# Mutating an antibody Fv against formate dehydrogenase subunit delta

Target, formate dehydrogenase subunit delta from Pseudonocardia (possibly a single domain): MKREESSIPTNVRMANDLAPYVRHFPAAVAHVELAEYLRRYWDSRMRLALFAQIDADQSGSDPLVLAAVALLRGQGTSLPDGP

Starting Fv: VH: QVQLVQSGAEVKKPGSSVKVSCKASGGTSSTDQDGWVRQAPGQGLEWVGSVILLFRKTNYARKFQGRVTITADKSSNIAYMELTSLRFEDTAVYYCAREHSYWYYIGNQIITELSVVWGQGTTVTVSS VL: QSALTQPPSASGSPGQSVTISCTGTYNDIEYSDDVSWYQQHAGKVPKLMIFEVNQRPSGVPDRFSGSKSGNTASLTVSGLQAEDEADYYCSSSTGNRTHHVFGGGTKLTVL

Backbone model:
């Protein structure tokens, strides 16, 4: 049985594509910004699929994506105080 | 507090284009969404399109696809909406609106907040 | 937008409760957690009253509440006051929460 050489699952790939837009922030801030985008602009089906794909294999995921997902699932550091 | 100030009223001929500006005063979060909504005389609100500044995500209502371009200049804090091939039915007040969203924890619960600030509106009149 | 249907008018007397409906598709309402309600007084800009189906922005009185059941979202205004007389619009994020649609609006009259 041959394994496919690739692949980053679709939702992981889509989330990885967002990471460059926040990379200019300090690391402690960047994952919060990415998490808020995913919370606000991805629907629950997209988020749940991302979680399942990461749970199956983290190796294709950008570290900022992993940190953002941990925050969304209540596994990360505390969010900043509100405005 | 964020305030949005739009460019002045425009009178345009059919087939021409209009570009409305919306200048924000005050800071923004990365997830702010700048939206454009129009309201023809005596009619309801109609979504034209939006941009999410940080991620440069632009979306247009299907009826405007191909005729509208929404841009934002983060350095000047000005957003623009350009509508081309104007028709009589494009006569409306055009609003910009900024959504500011954030979240925080209380215990194990995520609490979300959302505010929307509206510009004063820009009247675009399309007449011969 | 033709995707969200609201009654064109609603009315109530001071102190009563009024409910305004917003009916859409599975993707626009039933599946969506991003349904909003806007209030617009004559000659004024709109104001956000409810977001994410049932959340009130800071500064909105708790007599405004939102809910949904199936393909119908609802705005309830309890303890109706004269200043509640306005046009009310529902809105939804459709598709992958990247596109927005408005309902046709409901003129609320306070008798």
């Amino acid at each position: 049985m041959k394994r496919e050489e690739s692949s980053i699952p679709t939702n992981v790939r889509m989330a990885n594509d967002l990471a460059p837009y926040v990379r200019h922030f300090p690391a402690a801030v960047a994952h919060v910004e990415l998490a808020e985008y995913l919370r606000r602009y991805w629907d629950s089906r997209m988020r749940l699929a991302l979680f399942a794909q990461i749970d199956a294999d983290q190796s294709g995921s950008d570290p900022l994506v992993l940190a953002a997902v941990a925050l969304l699932r209540g596994q990360g550091t505390s969010l900043p105080d509100g405005p | 507090q964020v305030q949005l100030v739009q460019s002045g009223a425009e009178v345009k001929k059919p087939g021409s284009s209009v570009k409305v500006s919306c200048k924000a005063s005050g800071g923004t979060s990365s997830t702010d969404q700048d939206g454009w909504v129009r309201q023809a005389p005596g009619q309801g609100l109609e979504w034209v399109g939006s941009v999410i500044l940080l991620f440069r995500k632009t979306n247009y209502a299907r009826k405007f696809q191909g005729r509208v371009t929404i841009t934002a200049d983060k350095s000047s804090n000005i957003a623009y909406m350009e509508l081309t091939s104007l028709r009589f039915e494009d006569t409306a007040v055009y609003y910009c609106a900024r959504e500011h969203s954030y979240w925080y924890y209380i215990g194990n619960q995520i609490i979300t907040e959302l505010s929307v600030v509206w510009g004063q509106g820009t009247t675009v009149t399309v007449s011969s | 937008q033709s995707a969200l249907t609201q009654p064109p008018s609603a009315s109530g007397s001071p102190g009563q409760s009024v409910t305004i409906s917003c009916t859409g598709t599975y993707n626009d309402i039933e599946y969506s957690d991003d349904v909003s309600w806007y209030q617009q007084h004559a000659g004024k800009v709109p104001k956000l009253m409810i977001f994410e189906v049932n959340q009130r922005p800071s500064g909105v009185p708790d007599r405004f509440s939102g809910s949904k059941s199936g393909n119908t979202a609802s705005l309830t205004v309890s303890g109706l006051q004269a200043e509640d007389e306005a046009d009310y619009y529902c809105s939804s994020s459709t598709g992958n929460r990247t596109h927005h649609v408005f309902g046709g609006g409901t003129k609320l009259t306070v008798l």

The site centres on a helical stretch carrying E36, Y37, R39, R40 and Y41. CDR-H2 faces L18, Y21, V22 and F25, CDR-H3 reaches L71, L72 and the C-terminal tail, and the light chain meets R39 through R47.

Antibody residues carry H: (heavy) or L: (light) and are numbered sequentially along each chain; target residues have no prefix. Every structure and binding effect here is computed, not measured. Each step mutates the current lead, initially the starting Fv.

## 1. H:L114Q

H:L114, in CDR-H3, only grazes R40. With glutamine there, the binder is predicted to bind more weakly than the current lead, which stays.

H:Q114 makes no lasting contact, and R40 trades its salt bridge with L:D34 for one with H:D32. The contacts do not clearly explain the decline.

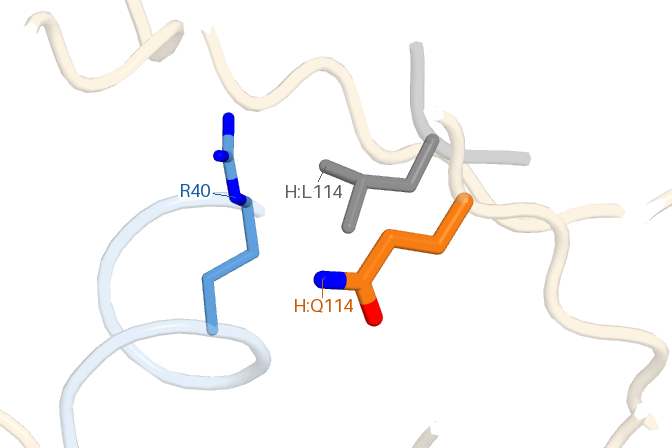
H:L114Q beside R40, with the old side chain in gray, the new one in orange and the target in blue. The close-ups each come from a single predicted structure, whose polar contacts are dashed; only those that persist from model to model count as bonds in the text.

## 2. H:Y102I and H:L114A

H:Y102 rests against P83 in the tail, and H:L114 brushes R40. Basically, the pair moves predicted binding very little and is not kept.

Isoleucine still meets P83, while alanine touches nothing consistently. R40 loses H:E99 and L:D34 but gains H:D32 and H:T31, which may compensate.

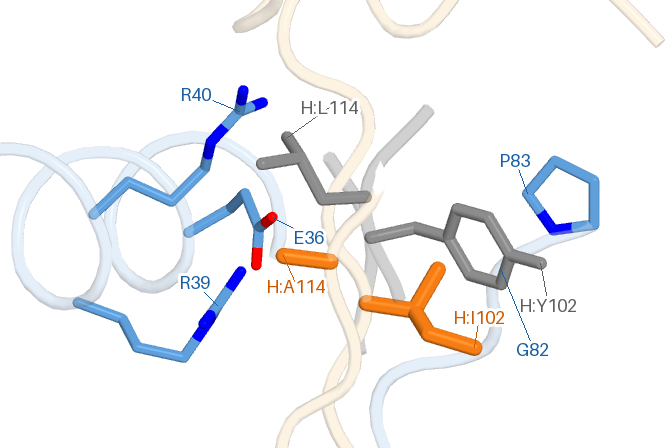
H:Y102I and H:L114A with E36, R39, R40, G82 and P83.

## 3. H:Y102T and H:Y105T

H:Y102 touches P83; H:Y105 hydrogen-bonds to the L71 backbone and lies against L79. What these mutations produce is weaker predicted binding, and both are dropped.

Neither threonine keeps hold of the target. The antibody repositions, and H:W103 leaves A35 and R39. Short side chains probably lack the reach, though the two effects cannot be separated.

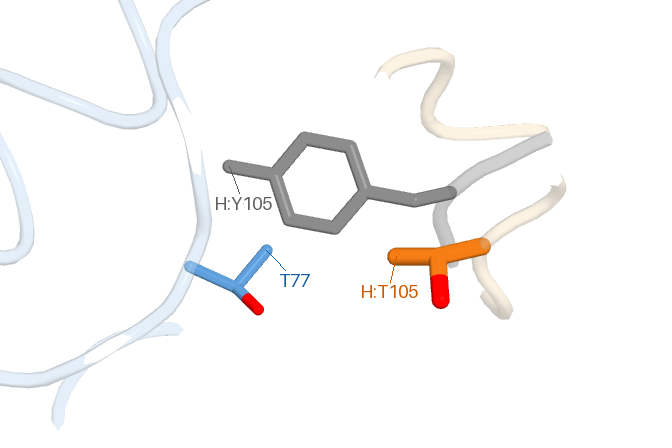
H:Y105T near T77, with the old binder laid onto the new pose.

## 4. H:T31N, H:W103D and H:I110W

H:T31 makes a backbone hydrogen bond with Y41, and H:I110 skims L72. H:W103 nestles among A35, E36, R39, L71, L72 and L79. The computed call is worse, so the lead stands.

H:N31 adds a hydrogen bond to E36, and H:W110 covers R39, L71 and L72. H:D103, however, puts a negative charge beside E36, which together with the lost ring plausibly outweighs those gains.

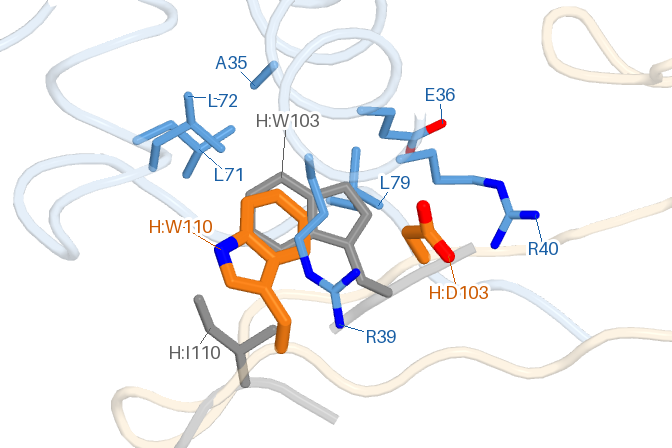
H:W103D and H:I110W among A35, E36, R39, R40, L71, L72 and L79.

## 5. H:R56V, H:K57Y and H:S101E

H:R56 leans on Y21, H:K57 on Y37 and H:S101 on R40. This variant is expected to bind more weakly than the current lead and is set aside.

H:E101 forms a salt bridge with R39, but H:V56 and H:Y57 lose the target, and H:I52, H:L54 and H:F55 each give up some contact. A looser CDR-H2 may cost more than the charge pair earns.

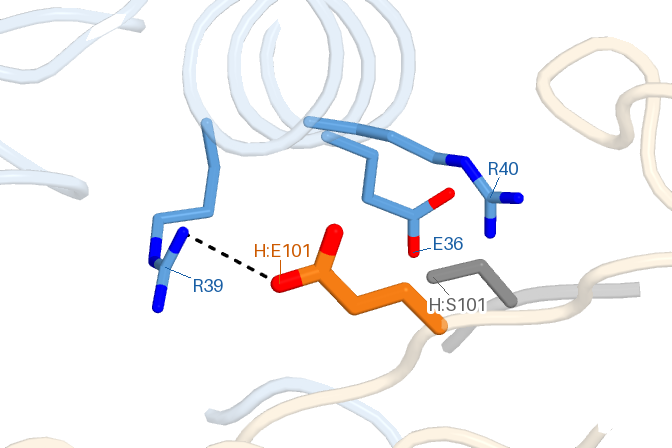
H:S101E with E36, R39 and R40.

## 6. H:Y102L

Here H:Y102, the neighbour of P83, changes alone. Basically, predicted binding stays about level, and tyrosine remains.

Leucine leaves P83 and only brushes E36 and R39, while H:S101 gains a hydrogen bond to E36. The ring's contact with the tail seems dispensable.

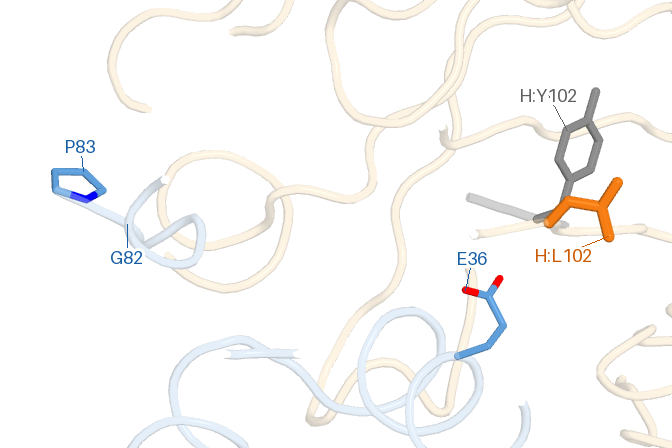
H:Y102L with E36, G82 and P83.

## 7. H:F55W, H:S101Q and H:T112E

H:F55 sits among L18, Y21, V22, L34 and Y37, H:S101 meets R40, and H:T112 meets R39. The trio produces far weaker predicted binding and is discarded.

The complex cannot be modelled reliably, so no new contacts can be described. All three side chains grow, making crowding possible, but no single mutation can be blamed.

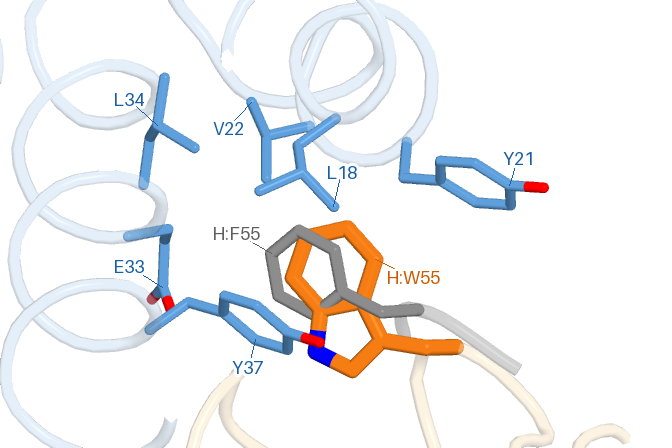
H:F55W with L18, Y21, V22, E33, L34 and Y37.

## 8. H:T31S, H:F55L and L:D34H

H:T31 bonds to Y41 through the backbone, H:F55 occupies the hydrophobic patch around Y21, and L:D34 pairs with R40. The computed call is no real difference, leaving the lead unchanged.

In a shifted complex, H:L55 retains L18, Y21 and Y37. H:S31 hydrogen-bonds to R40 and L:H34 to its backbone, perhaps making up for the lost salt bridge.

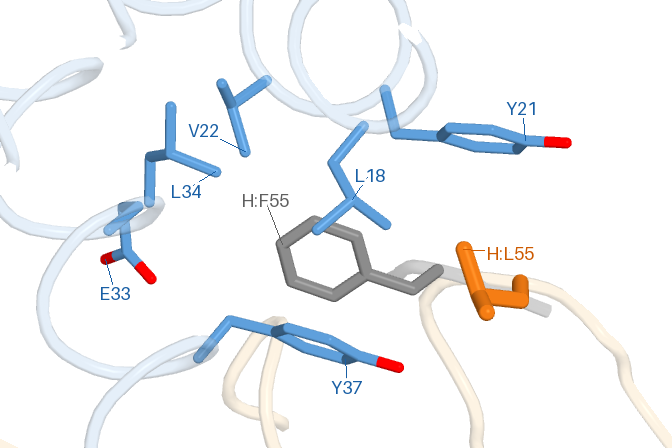
H:F55L with L18, Y21, V22, E33, L34 and Y37.

## 9. H:L54I and H:F55L

H:L54 contacts V22 and F25, next to H:F55 in its patch. This binder is predicted to bind about as strongly as the current lead and does not replace it.

The antibody settles differently, with both new residues against Y21 and Y37 and H:L55 also reaching L18. This surface apparently does not require an aromatic ring at heavy position 55.

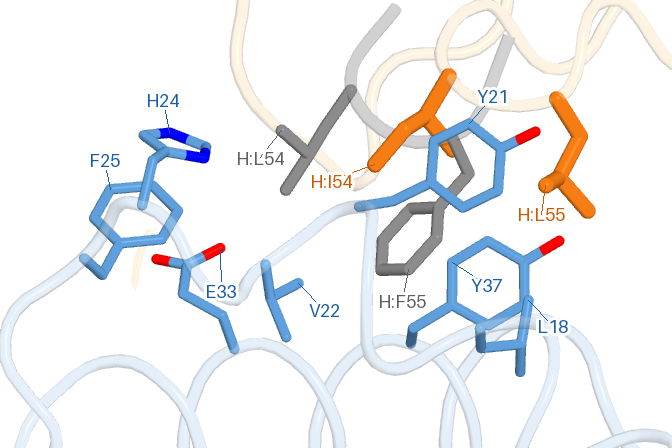
H:L54I and H:F55L with L18, Y21, V22, H24, F25, E33 and Y37.

## 10. L:N27F and L:E52R

L:N27 lightly touches R45, and L:E52 forms salt bridges with R39 and R40. Basically, the pair pushes predicted binding downward, and neither mutation is kept.

L:F27 finds no partner. L:R52 pairs with D81 but sits near the positive R39, and the binding orientation changes. Reversing a charge that complemented the arginines is the likelier cause, though it is not tested alone.

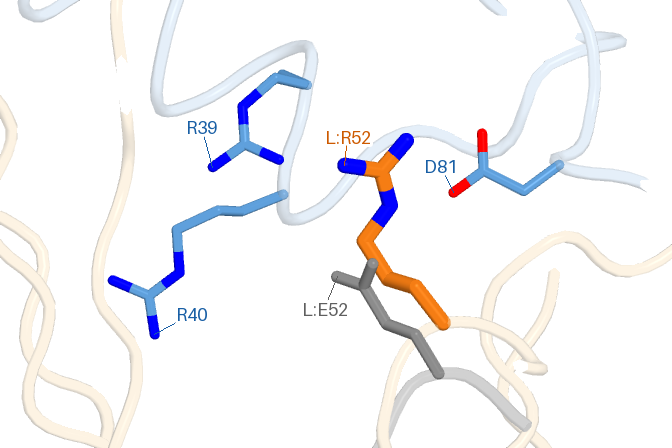
L:E52R with R39, R40 and D81.

## 11. H:Y102R

H:Y102 still lies against P83. What arginine produces here is tighter predicted binding, and this variant becomes the current lead.

H:R102 makes only glancing contact with E36 and G82, and H:T112 now hydrogen-bonds to R39. A positive charge near the acidic E36 could help, which would fit the lack of gain with leucine. No salt bridge appears, however, so the contacts explain little.

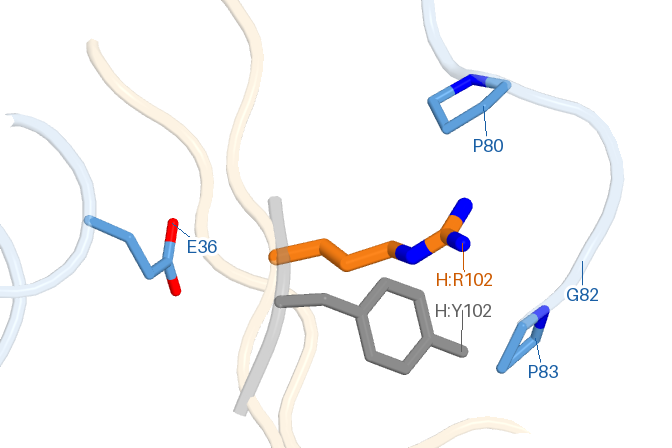
H:Y102R with E36, P80, G82 and P83.

## 12. H:T31I and L:Y31A

In this lead, H:T31 grazes E33, while L:Y31 hydrogen-bonds to D43 and R45 and lies along R45. The computed call is roughly even, and the pair is not adopted.

H:I31 settles against E36 and Y37, whereas L:A31 scarcely reaches R45. The added packing and a new salt bridge from L:D33 to R47 may offset the lost hydrogen bonds.

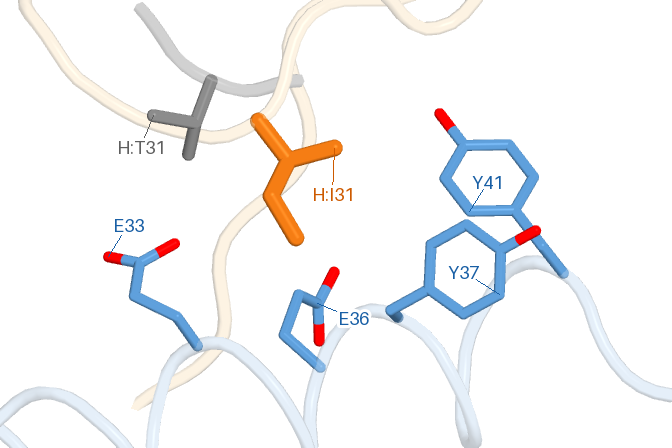
H:T31I with E33, E36, Y37 and Y41.

## 13. H:W103V

H:W103 spans A35, E36, R39, L71 and L72. With valine, the binder is predicted to bind more weakly than the current lead, so tryptophan stays.

H:V103 reaches only E36 and R39. Valine is hydrophobic but short, and this result, consistent with step 4, suggests that a large side chain is needed to reach across to the leucines.

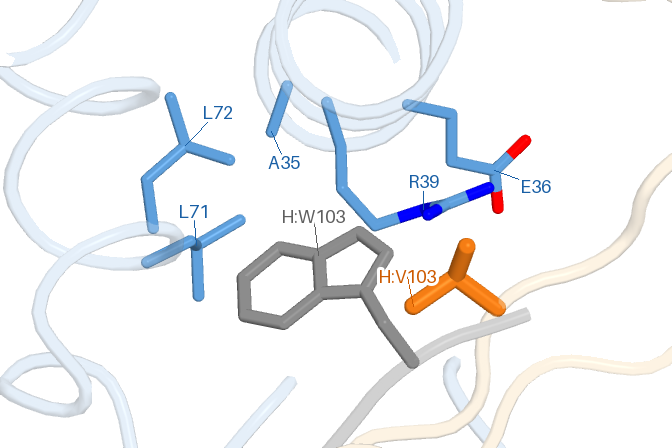
H:W103V with A35, E36, R39, L71 and L72.

## 14. H:L54V and L:Y26L

H:L54 touches V22 and F25, and L:Y26 hydrogen-bonds to R45. Basically, predicted binding goes down, and the lead is retained.

H:V54 just skims Y21 and F25, and L:L26 has no persistent contact. Valine may be too short for the patch, but either mutation could contribute.

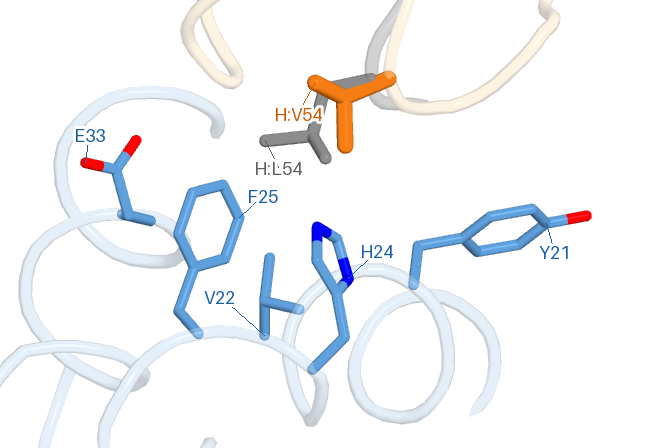
H:L54V with Y21, V22, H24, F25 and E33.

## 15. H:F55N and L:Y26Q

H:F55 contacts L18, Y21, V22, L34 and Y37, and L:Y26 bonds to R45. Together the mutations produce tighter predicted binding, and both join the current lead.

H:N55 stays against Y21 and Y37 and hydrogen-bonds to the latter, while H:L54 moves from F25 onto both tyrosines. L:Q26 has no stable contact, so the R45 bond looks expendable. Tyrosine offers a polar hydroxyl as well as a ring, which may suit an amide beside a leucine, though neither mutation is isolated.

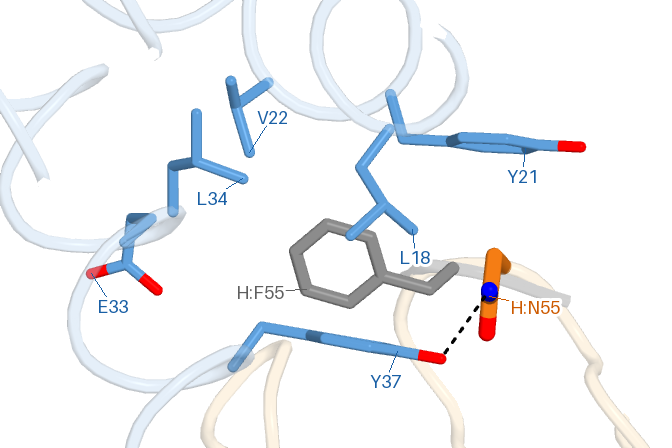
H:F55N with L18, Y21, V22, E33, L34 and Y37.

## 16. H:Q33N, H:L114R and L:H100Y

H:Q33 rests on Y41, H:L114 grazes R40, and L:H100 makes no regular contact. The computed call is better, and all three are carried forward.

H:N33 adds a hydrogen bond to Y41, L:Y100 makes one to R40, and L:D33 gains bonds to S44. H:R114 lies against R40 despite their like charges, perhaps buffered by the acidic H:E99 and L:D34. The new hydrogen bonds plausibly help, but the credit belongs to the set.

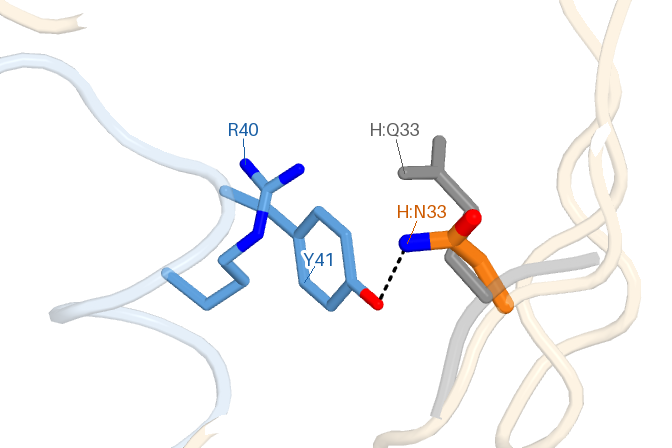
H:Q33N with R40 and Y41.

## 17. H:L54H

H:L54 now sits against Y21, V22 and Y37. With histidine, the binder is predicted to bind far more weakly than the current lead, which stays.

H:H54 keeps the tyrosines but loses V22. H:T31 and H:N55 also stop packing against Y37, and H:N33 against Y41. A rigid, polar ring probably fits this nonpolar spot poorly and unsettles its neighbours.

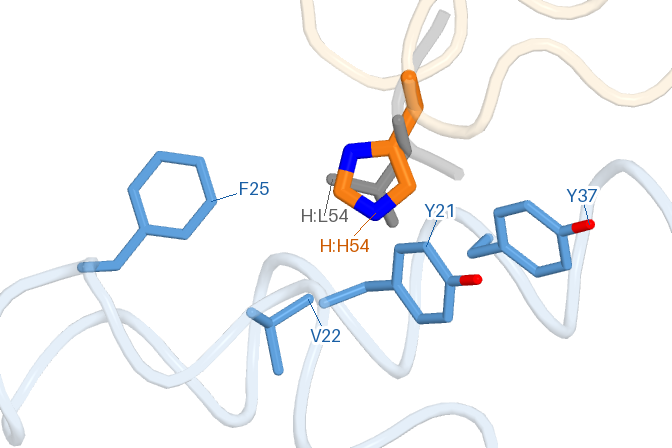
H:L54H with Y21, V22, F25 and Y37.

## The final design

The best design comes from step 16 and carries H:Q33N, H:F55N, H:Y102R, H:L114R, L:Y26Q and L:H100Y. It is predicted to bind far better than the starting Fv, with a confidently modelled interface.

Final sequences: VH: QVQLVQSGAEVKKPGSSVKVSCKASGGTSSTDNDGWVRQAPGQGLEWVGSVILLNRKTNYARKFQGRVTITADKSSNIAYMELTSLRFEDTAVYYCAREHSRWYYIGNQIITERSVVWGQGTTVTVSS VL: QSALTQPPSASGSPGQSVTISCTGTQNDIEYSDDVSWYQQHAGKVPKLMIFEVNQRPSGVPDRFSGSKSGNTASLTVSGLQAEDEADYYCSSSTGNRTHYVFGGGTKLTVL

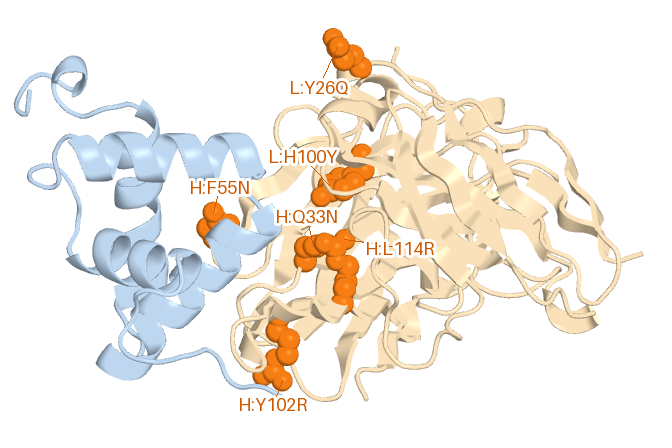
The whole final complex, with the target in pale blue, the binder in pale orange and the side chains that differ from the start as orange spheres.

## What this target wants

The predictions favor two hydrophobic anchors: tryptophan at H:103, spanning A35, R39, L71 and L72, and leucine at H:54, against Y21, V22 and Y37. Isoleucine at H:54 is tolerated alongside H:F55L in the earlier background.

Around Y37 and Y41, the best model combines packing from H:T31 and H:I52 with hydrogen bonds from asparagines at H:33 and H:55. R39 and R40 are met by acids at H:99, L:34 and L:52, and by hydrogen bonds from H:T112, L:R97 and L:Y100. Arginine is favored at H:102, the only gain traced to a single mutation, and accommodated at H:114.

The predictions argue against valine at H:103, histidine at H:54 and glutamine at H:114. Less certainly, because they come in combinations, they also disfavor an acid at H:103, a positive charge at L:52, shortening H:54 or H:105, and enlarging H:55, H:101 and H:112 together.